Researcher: The target is a phosphoribosyltransferase domain-containing protein from Bacteria candidate phyla: MPNIKKIKRLMDETEIRETIVKMVDKILTIYSNDLARIVLVGVKTRGVPIAQIVSKIIKEKTDTSVPVVILDIKIYNDDLSFAADGQAITQPPDSSVDISSKILIVCDDVAWTLATNEVVHEILVAYQPAEIKFSVLVDRFEWHSANKEMCAPSFVGLKQSTTSNQIVKVCFKETYDGQTAVWLCEKEESNK

The starting binder is a nanobody: QVQLQESGGGLVQAGGSLRLSCAGSGRTFEMDVDAWFRQAPGKEREFVSSIFPDVNLTVYRDSVKGRFTIARDNAANAVYLQMNSLKPEDTAVYYCAALDFGSELDYWGQGTQVTVSS

Modelled complex:
């Protein structure tokens, strides 16, 4: 496991919120007439606070409650269940939520090679949504390596250039990552 | 340092089978998913299959479902892709990857060529 050193704070809590407001404005530019069809999908762990903030800002701006579901890959199963804190995200089987024909906006902290977005996309496409779009707080845009048409984020907070030895770490106090902030970090070199 | 190495590629006739292997060193990291991707000449890399080590959940690209099977051998620290009923459109370089959704740690092999002749 590499050691990670924080080298620069890219955003504090206030800047993160302002950035997410701008992301929501872009979402509303496209989808203001379709809010009833939007489902926000928070990818555990750090995508969940982002999805919750997005939903809250949409509610503040439009008085519309857009649902948030949590995608926890580690407890996903074949029965179209998405876990929320150890519970299925969907309603009980006799009143199951159908995400077919919905606009899925997948929220995550960072986009990089897009490999994890491809996995998420293949999971979700099986449920025949109308659209799958990706929304990330930080995009390490130079490192997109595959399937950009389907998996590159449509809604981006910060585009951040990095070297191959740098990563971006998004911290939320709600997920016990320390104080809420976005950090540029460097991986520890071998044989220091 | 995590390193992944694919093996098992080669030339095969349409309708044939191949088994790809991905051996890891340093794969004692707790990675969320092991996956196979492929890239044909002049095309973008595309997802093929994934397995989640903790729950043995598998995901397949629709075009390979029913023909390909992904499996993990925890004792050998290895992931396999059994490819049956191969078609010329399966011709590509196949890459294994170990991915972590929470930390931006992606590890990739160097790739192994699969060529399916008709």
């Amino acid at each position: 496991m590499p050691n990670i050193k924080k080298i620069k704070r890219l955003m504090d809590e206030t800047e993160i919120r302002e950035t997410i407001v701008k992301m929501v404005d872009k979402i509303l530019t496209i989808y203001s007439n379709d809010l009833a069809r939007i489902v926000l999908v928070g990818v555990k762990t750090r995508g969940v606070p982002i999805a919750q903030i997005v939903s809250k800002i949409i509610k503040e701006k439009t008085d519309t409650s857009v649902p948030v579901v949590i995608l926890d890959i580690k407890i996903y199963n074949d029965d179209l269940s998405f876990a929320a804190d150890g519970q299925a995200i969907t309603q009980p089987p006799d009143s199951s939520v159908d995400i077919s024909s919905k606009i899925l906006i997948v929220c995550d902290d960072v986009a990089w090679t897009l490999a994890t977005n491809e996995v998420v996309h293949e999971i979700l496409v099986a449920y025949q949504p109308a659209e799958i779009k990706f929304s990330v707080l930080v995009d390490r845009f130079e490192w997109h390596s595959a399937n950009k048409e389907m998996c590159a984020p449509s809604f981006v907070g910060l585009k951040q250039s990095t070297t191959s030895n740098q990563i971006v770490k998004v911290c939320f106090k709600e997920t016990y990552d320390g104080q809420t902030a976005v950090w540029l970090c460097e991986k520890e070199e071998s044989n220091k | 340092q995590v390193q992944l190495q694919e093996s098992g590629g080669g030339l095969v006739q349409a309708g044939g089978s191949l088994r790809l292997s991905c051996a890891g060193s340093g794969r004692t990291f707790e990675m969320d998913v092991d996956a196979w991707f492929r890239q044909a000449p002049g095309k973008e890399r595309e997802f093929v299959s994934s397995i989640f080590p903790d729950v043995n959940l598998t995901v397949y690209r629709d075009s390979v479902k029913g023909r390909f099977t992904i499996a993990r051998d925890n004792a050998a620290n290895a992931v396999y892709l059994q490819m049956n009923s191969l078609k010329p459109e399966d011709t590509a370089v196949y890459y294994c990857a170990a991915l972590d959704f929470g930390s931006e740690l992606d590890y990739w092999g160097q790739g192994t060529q699969v060529t399916v002749s008709s």

Where do they meet, numbering each chain sequentially?

Modeller: The binder's Phe52 in CDR2 and Leu99 and Phe101 in CDR3 cover a largely hydrophobic target patch including Ile73, Ala115, Thr116, Val119 and Ile123. Framework Phe37, Phe47 and Trp108 lie along the same helical surface, while the binder's Asp32 and Glu104 form salt bridges with target Lys74 and Arg140. All structures and outcomes here are computed predictions, not assay measurements.

Researcher: How does the binder fare with p.Phe29Tyr/p.Leu57Asn/p.Phe101Ile/p.Asp106Pro?

Modeller: Phe101 rests against target Ile73, Thr116, Val119 and Val120, and Asp106 hydrogen-bonds to target Thr113. The round is predicted to be strongly deleterious. No reliable pose emerges; proline may distort the loop as well as remove that bond.

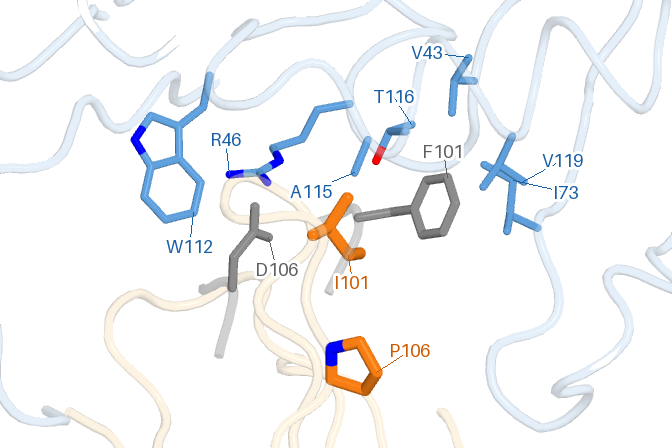
Close-up of p.Phe101Ile/p.Asp106Pro, with old side chains gray, new ones orange, and target residues including Ile73 and Trp112 blue. In every panel, a dashed line is a polar contact in that particular model; the text goes by what most predictions agree on, which may be fewer bonds.

Researcher: What about p.Gly102Glu/p.Glu104Val/p.Asp106Leu?

Modeller: Gly102's backbone bonds to target Arg46, while Glu104 and Asp106 both touch target Trp112. This is computed to be highly unfavorable. The binder's placement is uncertain, perhaps because valine and leucine cannot supply the polar links to target Arg140 and Thr113.

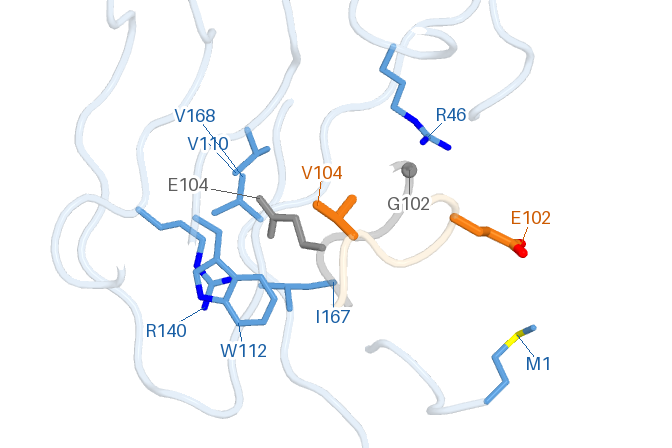
p.Gly102Glu/p.Glu104Val overlaid on the starting pose, near target Arg46 and Arg140.

Researcher: And p.Val59Phe/p.Glu104Met/p.Leu105Glu?

Modeller: Val59 touches target Glu122 and Ile123, Glu104 pairs with target Arg140, and Leu105 meets target Pro2. The combination is predicted to be deleterious. Phenylalanine might crowd the helix, but there is no dependable pose to check.

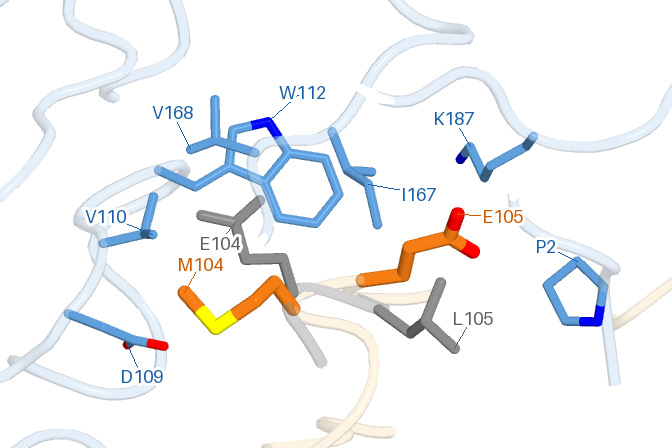
p.Glu104Met/p.Leu105Glu on the starting pose, beside target Pro2 and Trp112.

Researcher: What happens with p.Phe29Tyr/p.Asp54Leu/p.Leu99Phe/p.Asp106Asn?

Modeller: Phe29 touches target Met1, Asp54 has no steady partner, and Leu99 sits against target Ala115 and Thr116. These replacements are computed to be unfavorable. The complex is poorly defined; possibly a rigid ring fits badly at position 99.

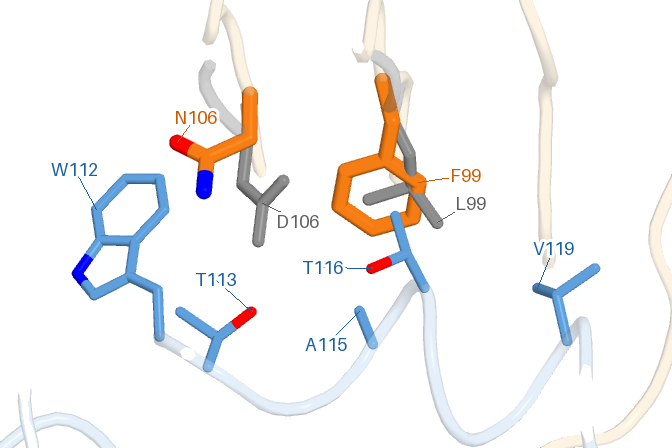
p.Leu99Phe/p.Asp106Asn on the starting pose, with target Thr113 and Ala115.

Researcher: How about p.Ser50Glu/p.Asp54Glu/p.Val59Leu/p.Leu105Gly?

Modeller: Ser50 grazes target Val119, and Val59 leans on the same helix. The effect is predicted to be deleterious, with no trustworthy pose. Glu50 may bring an unpaired charge against hydrophobic surface.

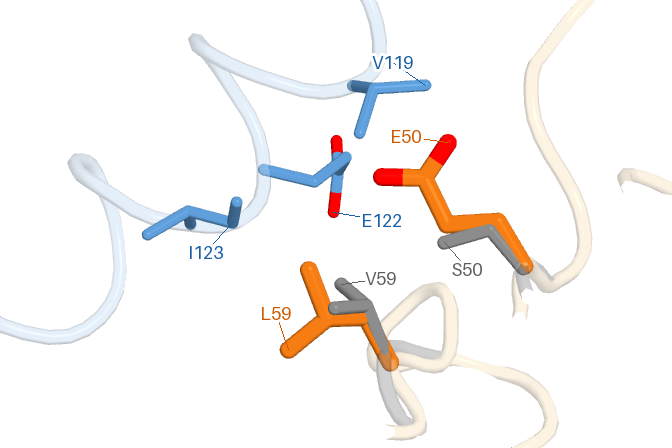
p.Ser50Glu/p.Val59Leu on the starting pose, facing target Val119, Glu122 and Ile123.

Researcher: And p.Phe29Ser/p.Phe52Glu/p.Phe101Asp?

Modeller: Phe52 and Phe101 both cover target Ile73 and Val119. This round is computed to be strongly unfavorable. No clear docking remains, plausibly because burying carboxylates on that patch strips their water without compensation.

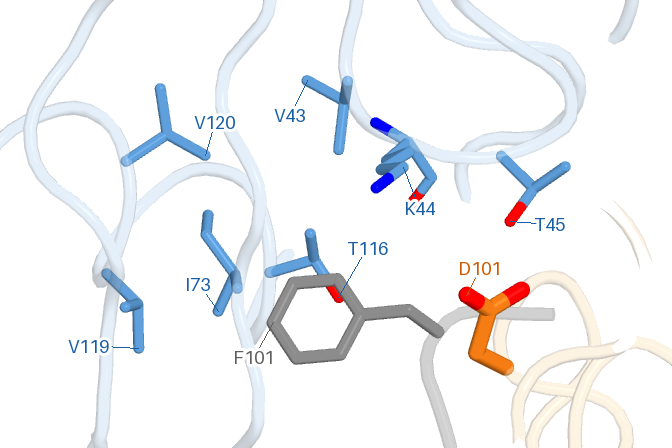
p.Phe101Asp among target Val43, Ile73 and Val119.

Researcher: What does p.Phe52Tyr/p.Leu57Ile/p.Leu105Val/p.Asp106Tyr do?

Modeller: Phe52 occupies the hydrophobic patch, Leu57 brushes target Ile73 and Asp78, and Asp106 bonds to target Thr113. Together they are predicted to be deleterious. The new contacts are uncertain, though tyrosine may be too bulky at position 106.

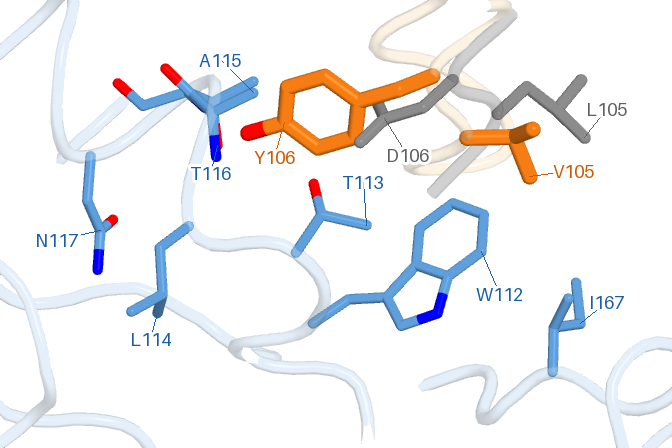
p.Leu105Val/p.Asp106Tyr on the starting pose, near target Trp112 and Thr113.

Researcher: And p.Phe52Tyr/p.Leu99Met/p.Phe101Val?

Modeller: All the original residues contact the target helix running through Ala115 and Val119. The change is computed to be unfavorable and leaves the pose unsettled. Valine may underfill Phe101's space, or the tyrosine hydroxyl may lack a partner.

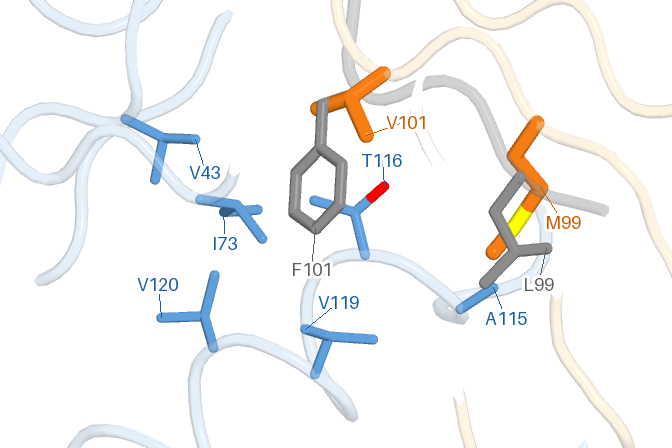
p.Leu99Met/p.Phe101Val against target Ala115, Thr116 and Val119.

Researcher: What about p.Ser50Arg/p.Ser103Leu/p.Asp106Asn?

Modeller: The serines lightly touch target Val119 and Ile167, respectively, and Asp106 engages target Trp112 and Thr113. This set is predicted to be deleterious. Without a credible pose, crowding by Arg50 is only a guess.

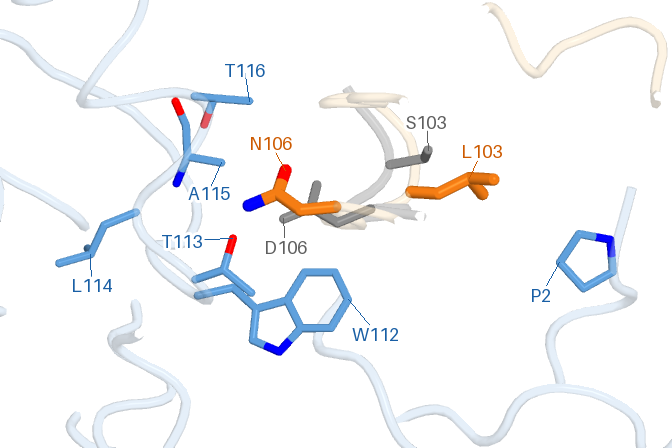
p.Ser103Leu/p.Asp106Asn on the starting pose, beside target Pro2 and Thr113.

Researcher: And p.Phe29Ala/p.Ser50Leu/p.Glu104Ser/p.Leu105Ser?

Modeller: Phe29 and Leu105 contact the target's N-terminus, and Glu104 lies against target Val110 and Trp112. The result is computed to be unfavorable, so the starting design remains the current lead. Placement is unreliable; the shortened side chains may sacrifice packing.

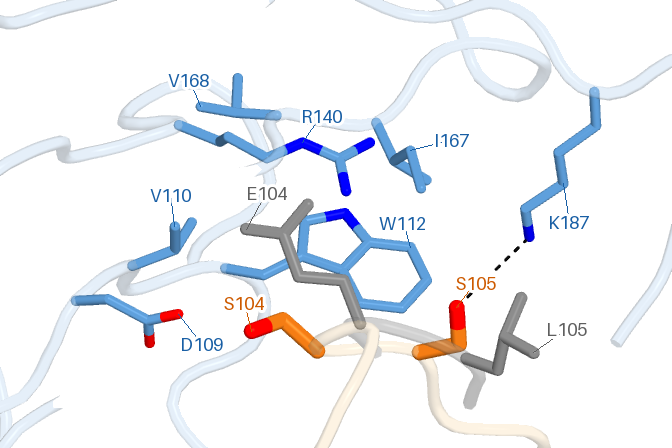
p.Glu104Ser/p.Leu105Ser near target Val110, Trp112 and Arg140.

Researcher: How does p.Leu57Phe/p.Asp100Glu/p.Glu104His fare?

Modeller: Leu57 skims target Ile73 and Asp78, Asp100 grazes target Thr116, and Glu104 links to target Arg140 and the Val168 backbone. This round is predicted to be beneficial and becomes the current lead. Phe57 settles against target Tyr76 and Ile123, while Glu100 has no steady contact. His104 gives up the salt bridge but hydrogen-bonds to target Asp109 and still touches Val110. Aromatic packing and removing a negative charge near Asp109 could both help, but neither is isolated.

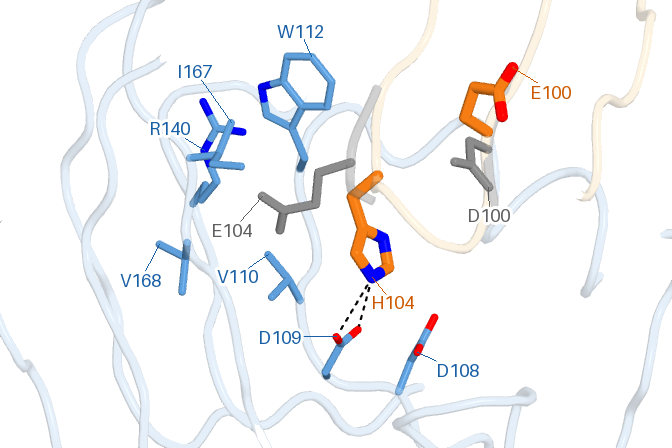
p.Asp100Glu/p.Glu104His with target Asp109, Val110 and Arg140.

Researcher: From there, what about p.Phe57His/p.Phe101Tyr?

Modeller: Phe57 contacts target Tyr76 and Ile123, and Phe101 still covers the hydrophobic patch. The pair is computed to be highly unfavorable, yielding no dependable pose. Histidine may pack less well, or tyrosine's rigid ring may hold its hydroxyl away from any partner.

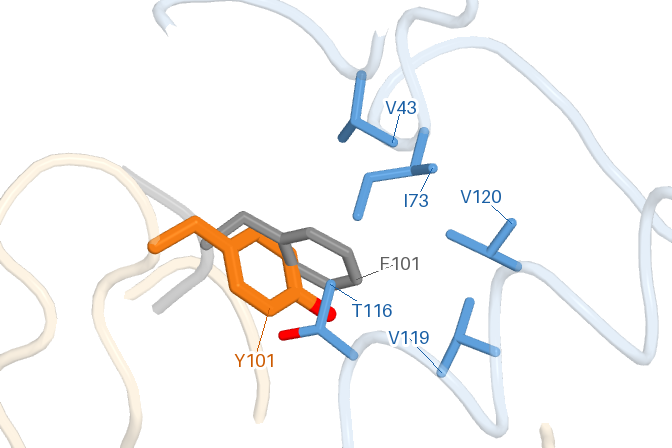
p.Phe101Tyr among target Val43, Ile73 and Val120.

Researcher: And p.Val55Ile/p.Phe57Leu/p.Phe101Met?

Modeller: Val55 brushes target Lys74 and Tyr76, and both phenylalanines provide the packing just described. These replacements are predicted to be strongly deleterious. Contacts cannot be assigned, but staying hydrophobic appears insufficient.

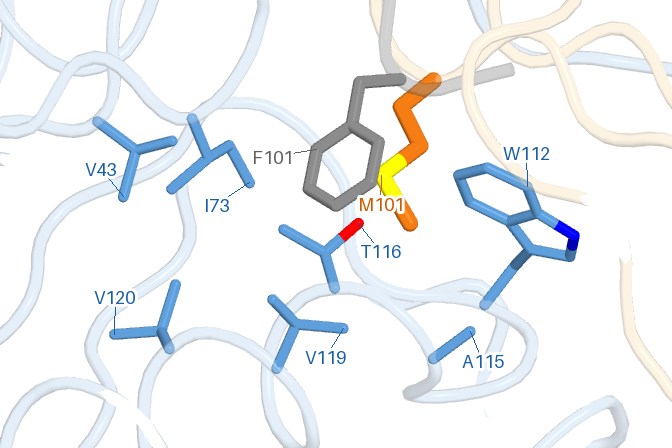
p.Phe101Met beside target Ile73, Thr116 and Val119.

Researcher: What happens with p.Phe29Leu/p.Phe101His/p.Leu105Trp?

Modeller: In the current lead, Phe29 has no steady contact, Leu105 only skims target Pro2 and Trp112, and Phe101 holds the patch. The outcome is computed to be very unfavorable. The pose is unresolved; histidine might lose hydrophobic contact without reaching a polar partner.

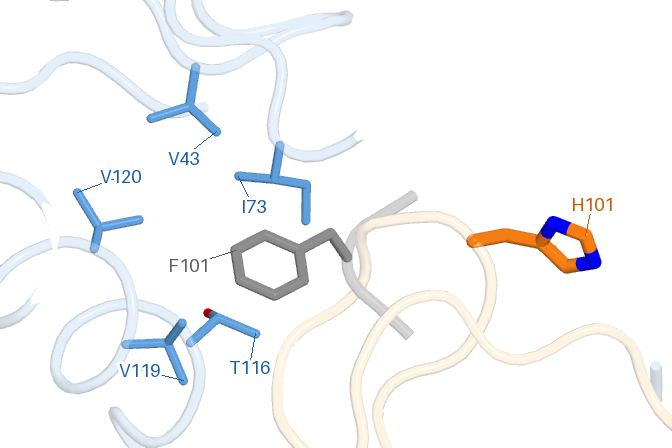
p.Phe101His overlaid on the current lead's pose, near target Ile73 and Val119.

Researcher: And p.Gly102Glu/p.Ser103Ile?

Modeller: Gly102 bonds through its backbone to target Arg46, and Ser103 now grazes target Met1. The pair is computed to be favorable and is carried forward. Glu102 forms a salt bridge with target Arg46 and a hydrogen bond to Thr45, while Ile103 nestles against target Ile4 and Ile167. Elsewhere, binder Glu30 gains a bond to the target's Met1 backbone, although Phe57 loses target Tyr76 and Phe101 loses target Val120.

Charge pairing and added hydrophobic contact probably outweigh those losses. Glu102 also appears in the second round, which suggests its companions there are the problem.

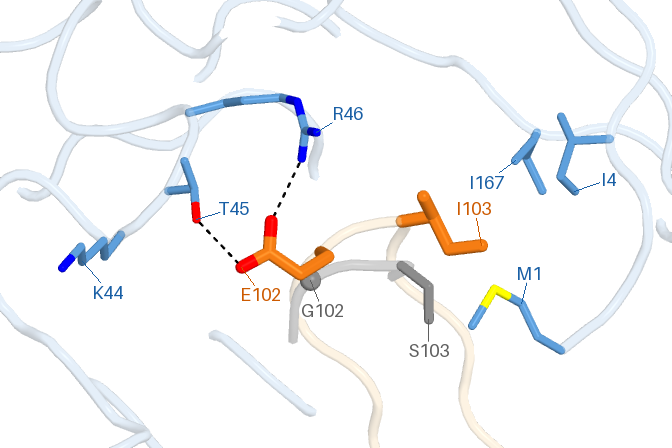
p.Gly102Glu/p.Ser103Ile with target Ile4, Thr45, Arg46 and Ile167.

Researcher: How about p.Met31Ile/p.Pro53Leu/p.His104Tyr?

Modeller: Met31 and Pro53 have no steady target contacts, while His104 engages target Asp109 and Val110. This round is predicted to be strongly deleterious. Yet Tyr104 keeps those partners, adds a hydrogen bond to target Asp108 and touches Thr116. Ile31 and Leu53 gain no partner, and binder Glu30 loses its bond to target Met1. The contacts do not explain so large a drop; altered loop shape, perhaps from losing proline, is one possibility.

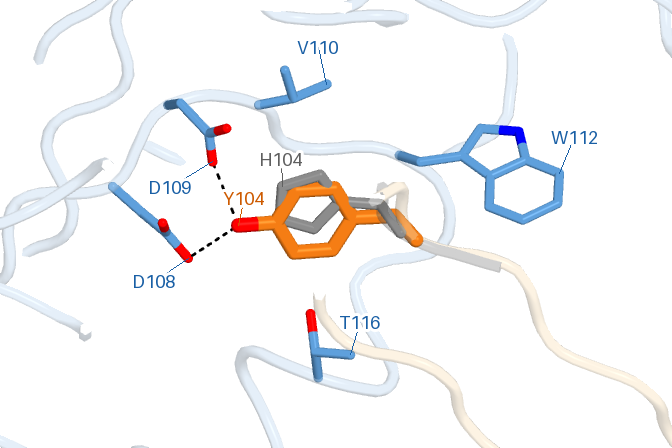
p.His104Tyr beside target Asp108, Asp109 and Val110.

Researcher: And p.Val55Ser/p.Val59Ile/p.Phe101Arg/p.Leu105Gln?

Modeller: Val55 brushes target Ile75, Val59 touches target Glu122, Phe101 covers target Ile73, Thr116 and Val119, and Leu105 meets target Pro2. The combination is predicted to be beneficial and becomes the current lead.

Arg101 runs along target Val43 and Ile73, hydrogen-bonds to the Lys44 backbone and forms a salt bridge with Asp108. Its long stem plausibly preserves nonpolar contact while delivering a positive charge to that aspartate, which the other replacements here may be unable to do. Ser55 bonds to the target's Tyr76 backbone, Ile59 spans target Glu122 and Ile123, and Gln105 lies against target Trp112 while bonding to Lys187. Binder Glu30 trades target Met1 for a salt bridge with Lys74, and Glu102 loses its bond to target Thr45. No replacement can take sole credit.

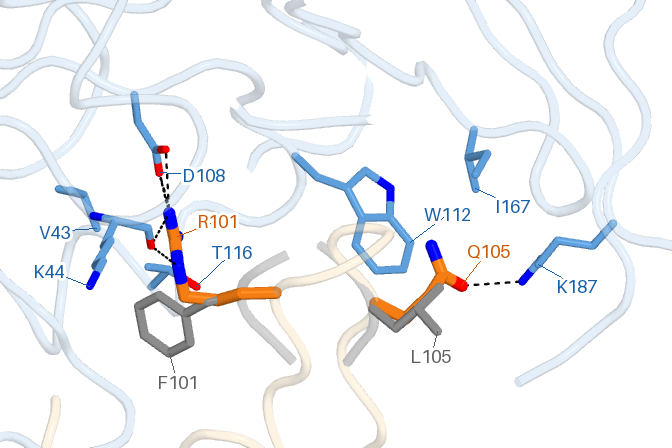
p.Phe101Arg/p.Leu105Gln with target Lys44, Asp108, Trp112 and Lys187.

Researcher: Which design is best overall?

Modeller: That one, which is computed to be far more favorable than the start, with a confidently modelled interface. It carries p.Val55Ser/p.Leu57Phe/p.Val59Ile/p.Asp100Glu/p.Phe101Arg/p.Gly102Glu/p.Ser103Ile/p.Glu104His/p.Leu105Gln.

Its sequence is: QVQLQESGGGLVQAGGSLRLSCAGSGRTFEMDVDAWFRQAPGKEREFVSSIFPDSNFTIYRDSVKGRFTIARDNAANAVYLQMNSLKPEDTAVYYCAALEREIHQDYWGQGTQVTVSS

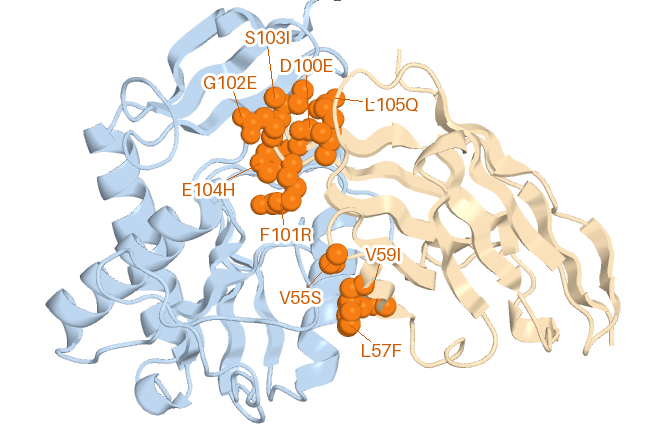
The whole final complex, with the target pale blue, the binder pale orange and side chains that differ from the start as orange spheres.

Researcher: What does this target want from a binder?

Modeller: The predictions favor hydrophobic cover for the target's Ala115 to Ile123 surface, supplied by binder Phe37, Phe47, Phe52, Ile59, Leu99 and Trp108. Beside the target loop around Tyr76, they favor a small hydrogen-bonding residue at binder position 55 and an aromatic at 57.

In CDR3, they favor side chains matched to their neighbours: Arg101 for target Asp108, Glu102 for target Arg46, Ile103 for target Ile4 and Ile167, His104 for target Asp109, Gln105 for target Lys187, and the original Asp106 for target Thr113.

They disfavor every variant that replaces binder Phe29, Phe52, Leu99 or Asp106, enlarges Ser50, or exchanges Phe101 for something other than arginine. Because replacements always arrive in groups, these are cautions about combinations rather than verdicts on single residues.